The target is a GDSL esterase/lipase from Triticinae, the wheat subtribe, and its sequence may represent a single domain of the protein.

Target sequence: MQDLYMMGARKIGIINVGLSGCIPMVRAHDATGACNDGTNELAAGFNGALESFLADLAPRLPGLACSLADGFAHRQALIADPQAQGFVNATSACCGSGRLGGEARCLPTSNLCGDRDGYVYWDWVHATQRAAEMAAEAFFHDPAQFTMPLTFKQLAEK

Starting binder, a 66-residue minibinder: MYFIPILFYFQDGDLNILYIFFNVEDGTYKKFIEKFDAKKLDDDDIKDILSDAQYNRYDKLEEILQ

The site comprises a target strand, K11 to I15, and the surrounding helices and loops. The binder's first strand pairs with that strand, while its helix lies against the target's V125 to F140. All structures and binding outcomes here are computed, with each outcome judged from a predicted interface. Each mutant carries swaps in the binder and is compared with the parent, the best design so far.

## Mutant 1

L7V+F22L+I46T is predicted to weaken binding greatly. In the parent, these residues touch the target's I14, F46 and F140, respectively. Each swap trims a hydrophobic side chain, but the mutant cannot be placed reliably and no single cause emerges.

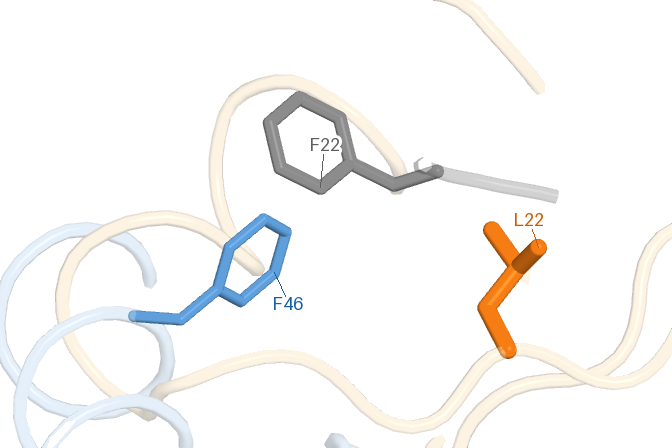
F22L beside target F46, with the mutant laid onto the parent's pose: old side chain gray, new one orange, target residues blue. In every panel, a dashed line is a polar contact in that particular model; the text goes by what most predictions agree on, which may be fewer bonds.

## Mutant 2

I4V+F10H is predicted to reduce affinity sharply, leaving no dependable model of the complex. Binder I4 only grazes target V17, whereas F10 rests on target K11 and A156, making the more polar histidine the likelier cause.

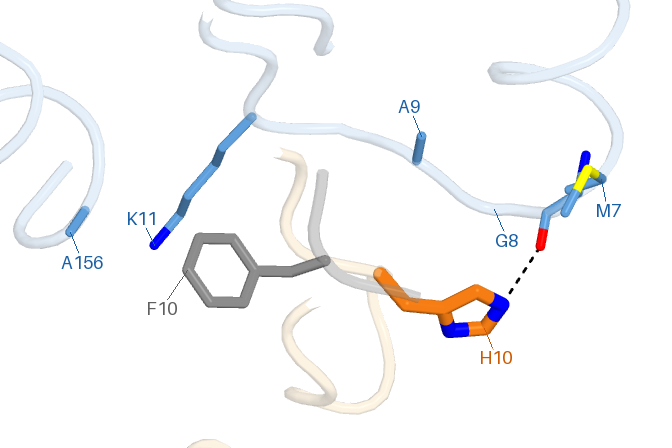
F10H near target K11 and A156.

## Mutant 3

Under F3L+F10W+S51D, the modelled interaction is essentially unaffected. Leucine keeps target V17, A43 and F46 but loses S20 and L42, while tryptophan retains the old contacts and adds target L155. Aspartate gives up a backbone hydrogen bond to target E133 and sits near its like charge, but also touches A132 and A136. Gains and losses may cancel.

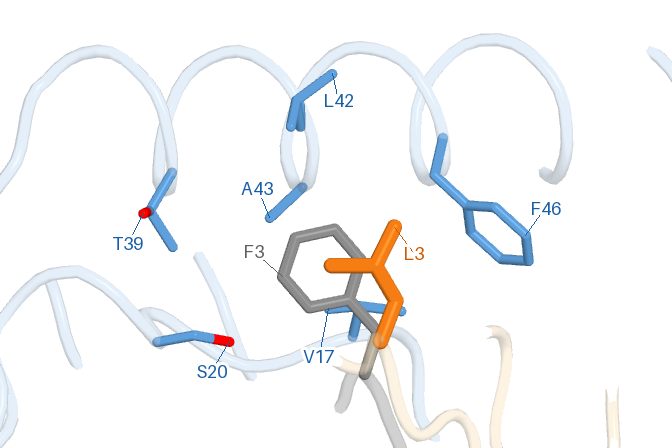
F3L among target V17, S20, L42, A43 and F46.

## Mutant 4

If the binder takes on M1V+Y9R, engagement will likely be severely impaired. Binder M1 touches only target T39, while Y9 lies against target L4, A9 and I12. A charged arginine plausibly suits that nonpolar patch poorly, although no trustworthy pose is available to show it.

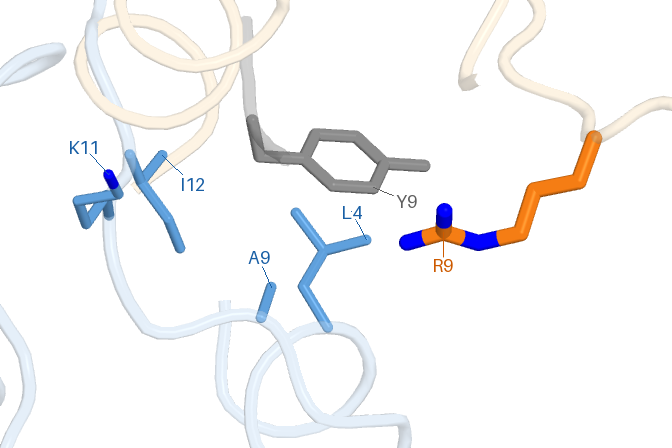
Y9R near target L4, A9 and I12, with the mutant laid onto the parent's pose.

## Mutant 5

With Q11L+Q54I, the parent is predicted to be far outperformed. Leucine loses a hydrogen bond to the backbone of target M7 but touches both M7 and G8. Isoleucine keeps target I15 and F139 and adds A132 and A136. Both swaps put hydrocarbon in place of an amide in largely nonpolar surroundings, and either may supply the gain. This mutant becomes the parent.

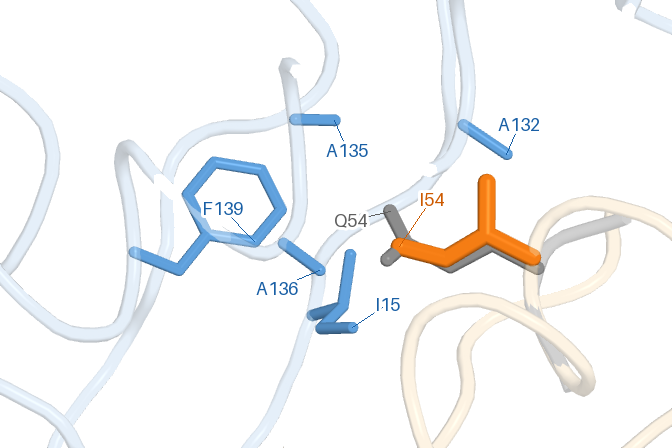
Q54I among target I15, A132, A136 and F139.

## Mutant 6

F10V+I46R+Y58L greatly weakens predicted binding. The pose shifts: valine meets target L4 and A9 in place of K11 and A156, and binder F3 loses target V17, S20 and L42. Arginine still touches target F140, and leucine target V125 and H126. Losing the ring at position 10 may unsettle the strand, though the swaps are not separated.

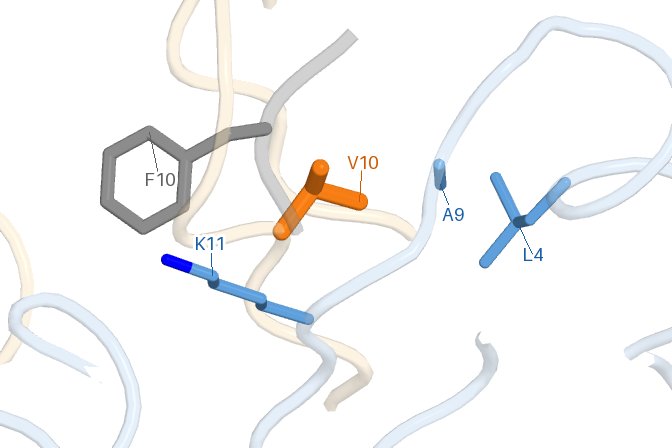
F10V near target L4, A9 and K11, with the parent laid onto the new pose.

## Mutant 7

Y9H+S51K is predicted to preserve affinity. Histidine holds the tyrosine's contacts with target L4, A9 and I12, suggesting that another flat ring can serve. Lysine replaces the backbone hydrogen bond to target E133 with contact along A132 and E133, forming no salt bridge.

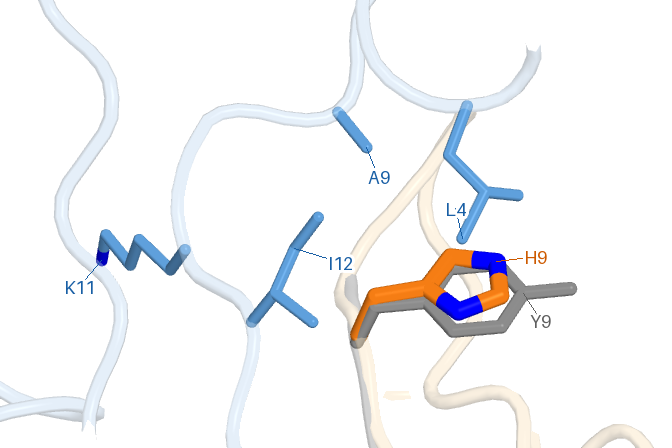
Y9H against target L4, A9 and I12.

## Mutant 8

Under L50M+Y58M, the computed interaction is about the same. At binder position 50, methionine keeps target F140 and F152 and reaches A136 and F139; at 58, it keeps target V125 and H126. The extra contacts bring no net benefit, perhaps because the binder's strand loses some elsewhere.

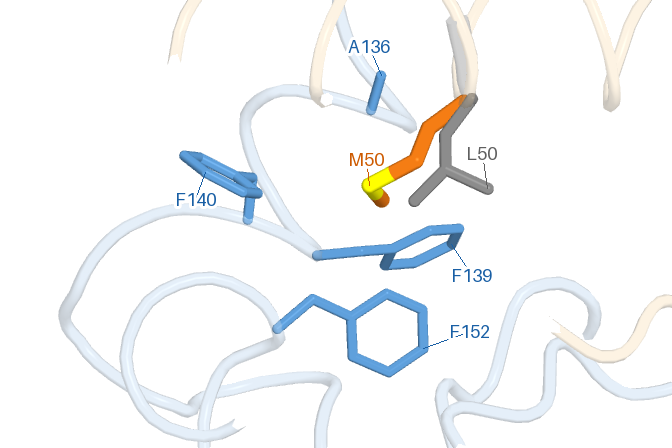
L50M among target A136, F139, F140 and F152.

## Mutant 9

With F3I+D43Y+L50A, engagement will likely be heavily impaired. Isoleucine gains target F46 but loses S20, L42 and A43. Tyrosine trades the salt bridge with target K153 for packing and a hydrogen bond to the F140 backbone. Alanine no longer reaches target F152, and binder F8 loses it too, so thinner coverage of this ring may contribute.

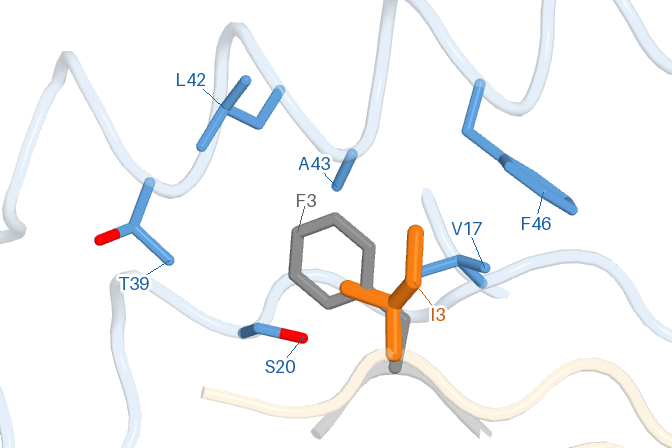
F3I near target V17, S20, L42, A43 and F46.

## Mutant 10

Against Y9Q+K47F, the parent is predicted to be much the better binder. Glutamine removes the ring lying on target L4, A9 and I12, and phenylalanine removes the charge paired with target E137. The mutant's placement is too uncertain to tell which matters.

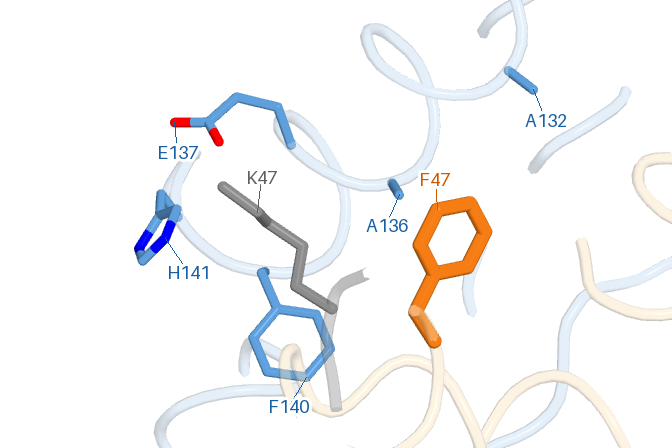
K47F near target A136, E137 and F140, with the mutant laid onto the parent's pose.

## Mutant 11

F8Q+Y9D is predicted to weaken binding drastically. In the parent, F8 hydrogen-bonds through its backbone to target G13 and touches F152 and L155, next door to the patch covered by binder Y9. The mutant adopts a different pose in which neither new residue keeps a stable contact, probably because polar groups suit these hydrophobic surfaces badly.

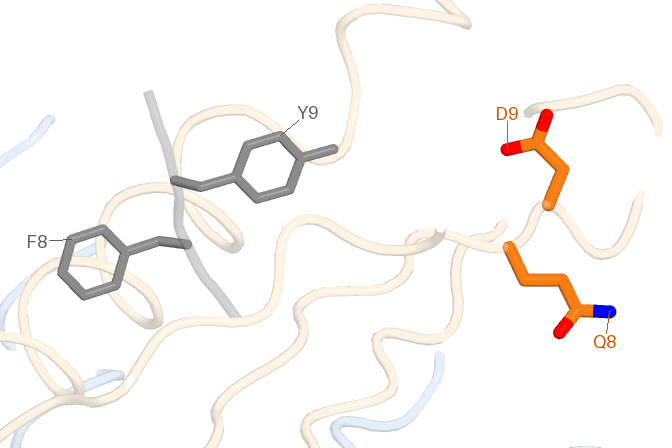
F8Q+Y9D, with the parent laid onto the new pose and no target residue close enough to draw.

## Mutant 12

Y9W+K47A is expected to preserve affinity. Tryptophan is another ring that covers target L4, A9 and I12. Alanine keeps target F140 but loses A136 and the salt bridge to E137, suggesting that this charge pair is dispensable.

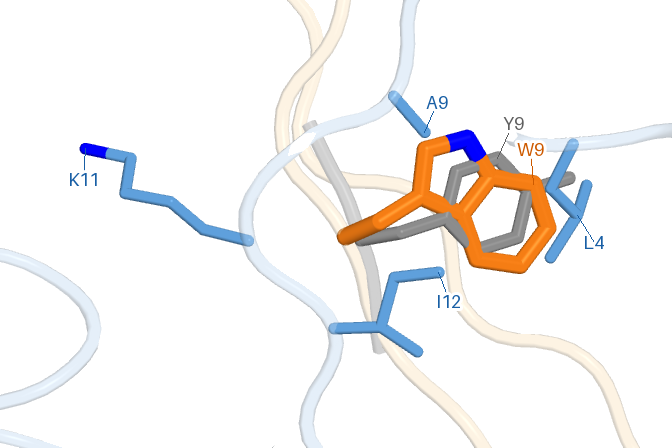
Y9W against target L4, A9 and I12.

## Mutant 13

Under K47F+Y55Q, the modelled interaction is favoured. Phenylalanine exchanges the salt bridge for a broad contact with target A136, E137, F140 and H141, while glutamine moves from target A127 toward A132, retaining T128 and Q129. The new ring packing may explain the gain, although neither swap is tested alone. Because K47F also appears in mutant 10, Y9Q is the likelier liability there. This mutant becomes the parent.

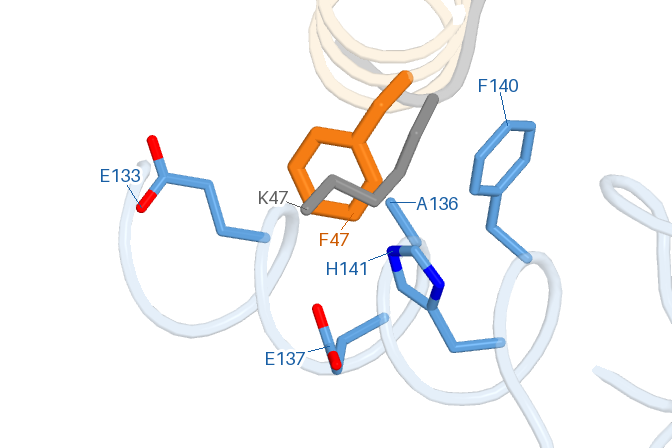
K47F against target A136, E137, F140 and H141.

## Mutant 14

With P5I+F8M+S51V, engagement will likely be enhanced. Isoleucine keeps target V17 and exchanges F46 for N16. Methionine retains target F152 and the backbone bond to G13, though not L155, and valine adds target A132 to E133. Replacing proline may also regularize the binder's strand, but the credit cannot be divided. All three swaps are carried forward.

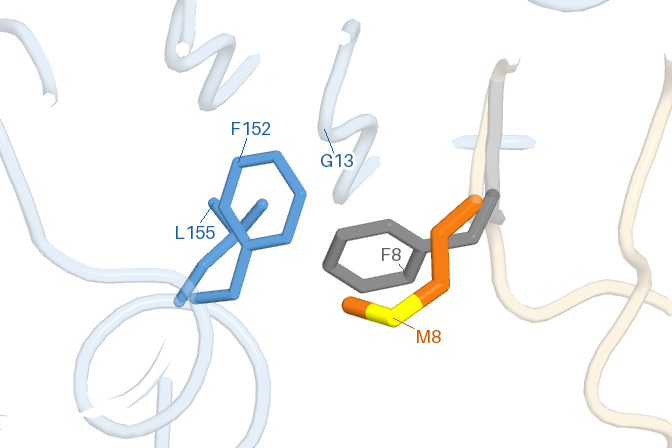
F8M near target G13, F152 and L155.

## Mutant 15

Against F3G+I5W, the parent is predicted to remain the better binder. Glycine abandons target S20, L42 and A43 and scarcely reaches V17. Tryptophan keeps target N16 and V17 and adds the target's L50, apparently without making up for the missing side chain.

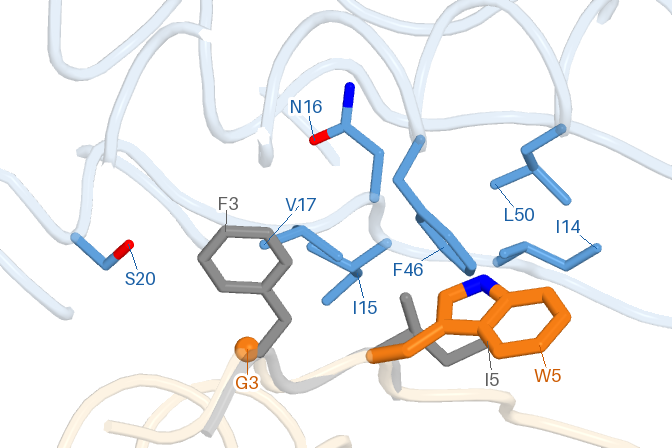
F3G+I5W near target N16, V17, S20, F46 and L50.

## Mutant 16

L18W+F22E leaves predicted binding about as it is. Tryptophan reaches target L4 from a position that had no lasting contact, and glutamate still touches target F46. Position 22 thus seems not to need a ring, at least in this pairing. The parent is retained.

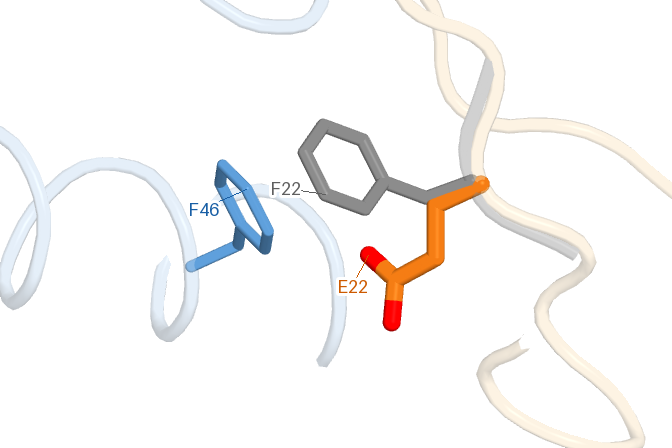
F22E beside target F46.

## What the target wants

The best design is mutant 14, carrying P5I+F8M+Q11L+K47F+S51V+Q54I+Y55Q. Its interface is modelled confidently, and it is predicted to bind far better than the starting binder.

Final sequence: MYFIIILMYFLDGDLNILYIFFNVEDGTYKKFIEKFDAKKLDDDDIFDILVDAIQNRYDKLEEILQ

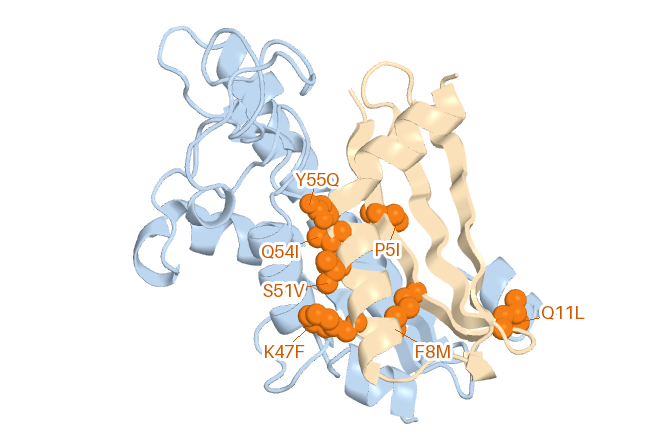
The final complex, with the target pale blue, the binder pale orange and side chains that differ from the start as orange spheres.

The predictions favor a binder strand whose positions 6 and 8 pair with the backbone of target I15 and G13, flanked by hydrophobic side chains. Binder position 3 suits phenylalanine or leucine, 5 isoleucine, 8 phenylalanine or methionine, and 11 leucine. Position 9 appears to need a ring against target L4 and I12, and position 10 a large aromatic against target K11 and A156.

On the binder's helix, they favor nonpolar coverage of target A132, A136, F139, F140 and F152, with phenylalanine at 47, leucine or methionine at 50 and isoleucine at 54. Position 51 tolerates varied chemistry, and the best design has valine there and glutamine at 55. It also keeps the salt bridge from binder D43 to target K153 and the hydrogen bond from binder D59 to target H126.

Since swaps always come in groups, the cautions are inferences. The predictions argue against glutamine at binder position 8, non-aromatic polar residues at 9, histidine or valine at 10, glycine or isoleucine at 3, and alanine at 50.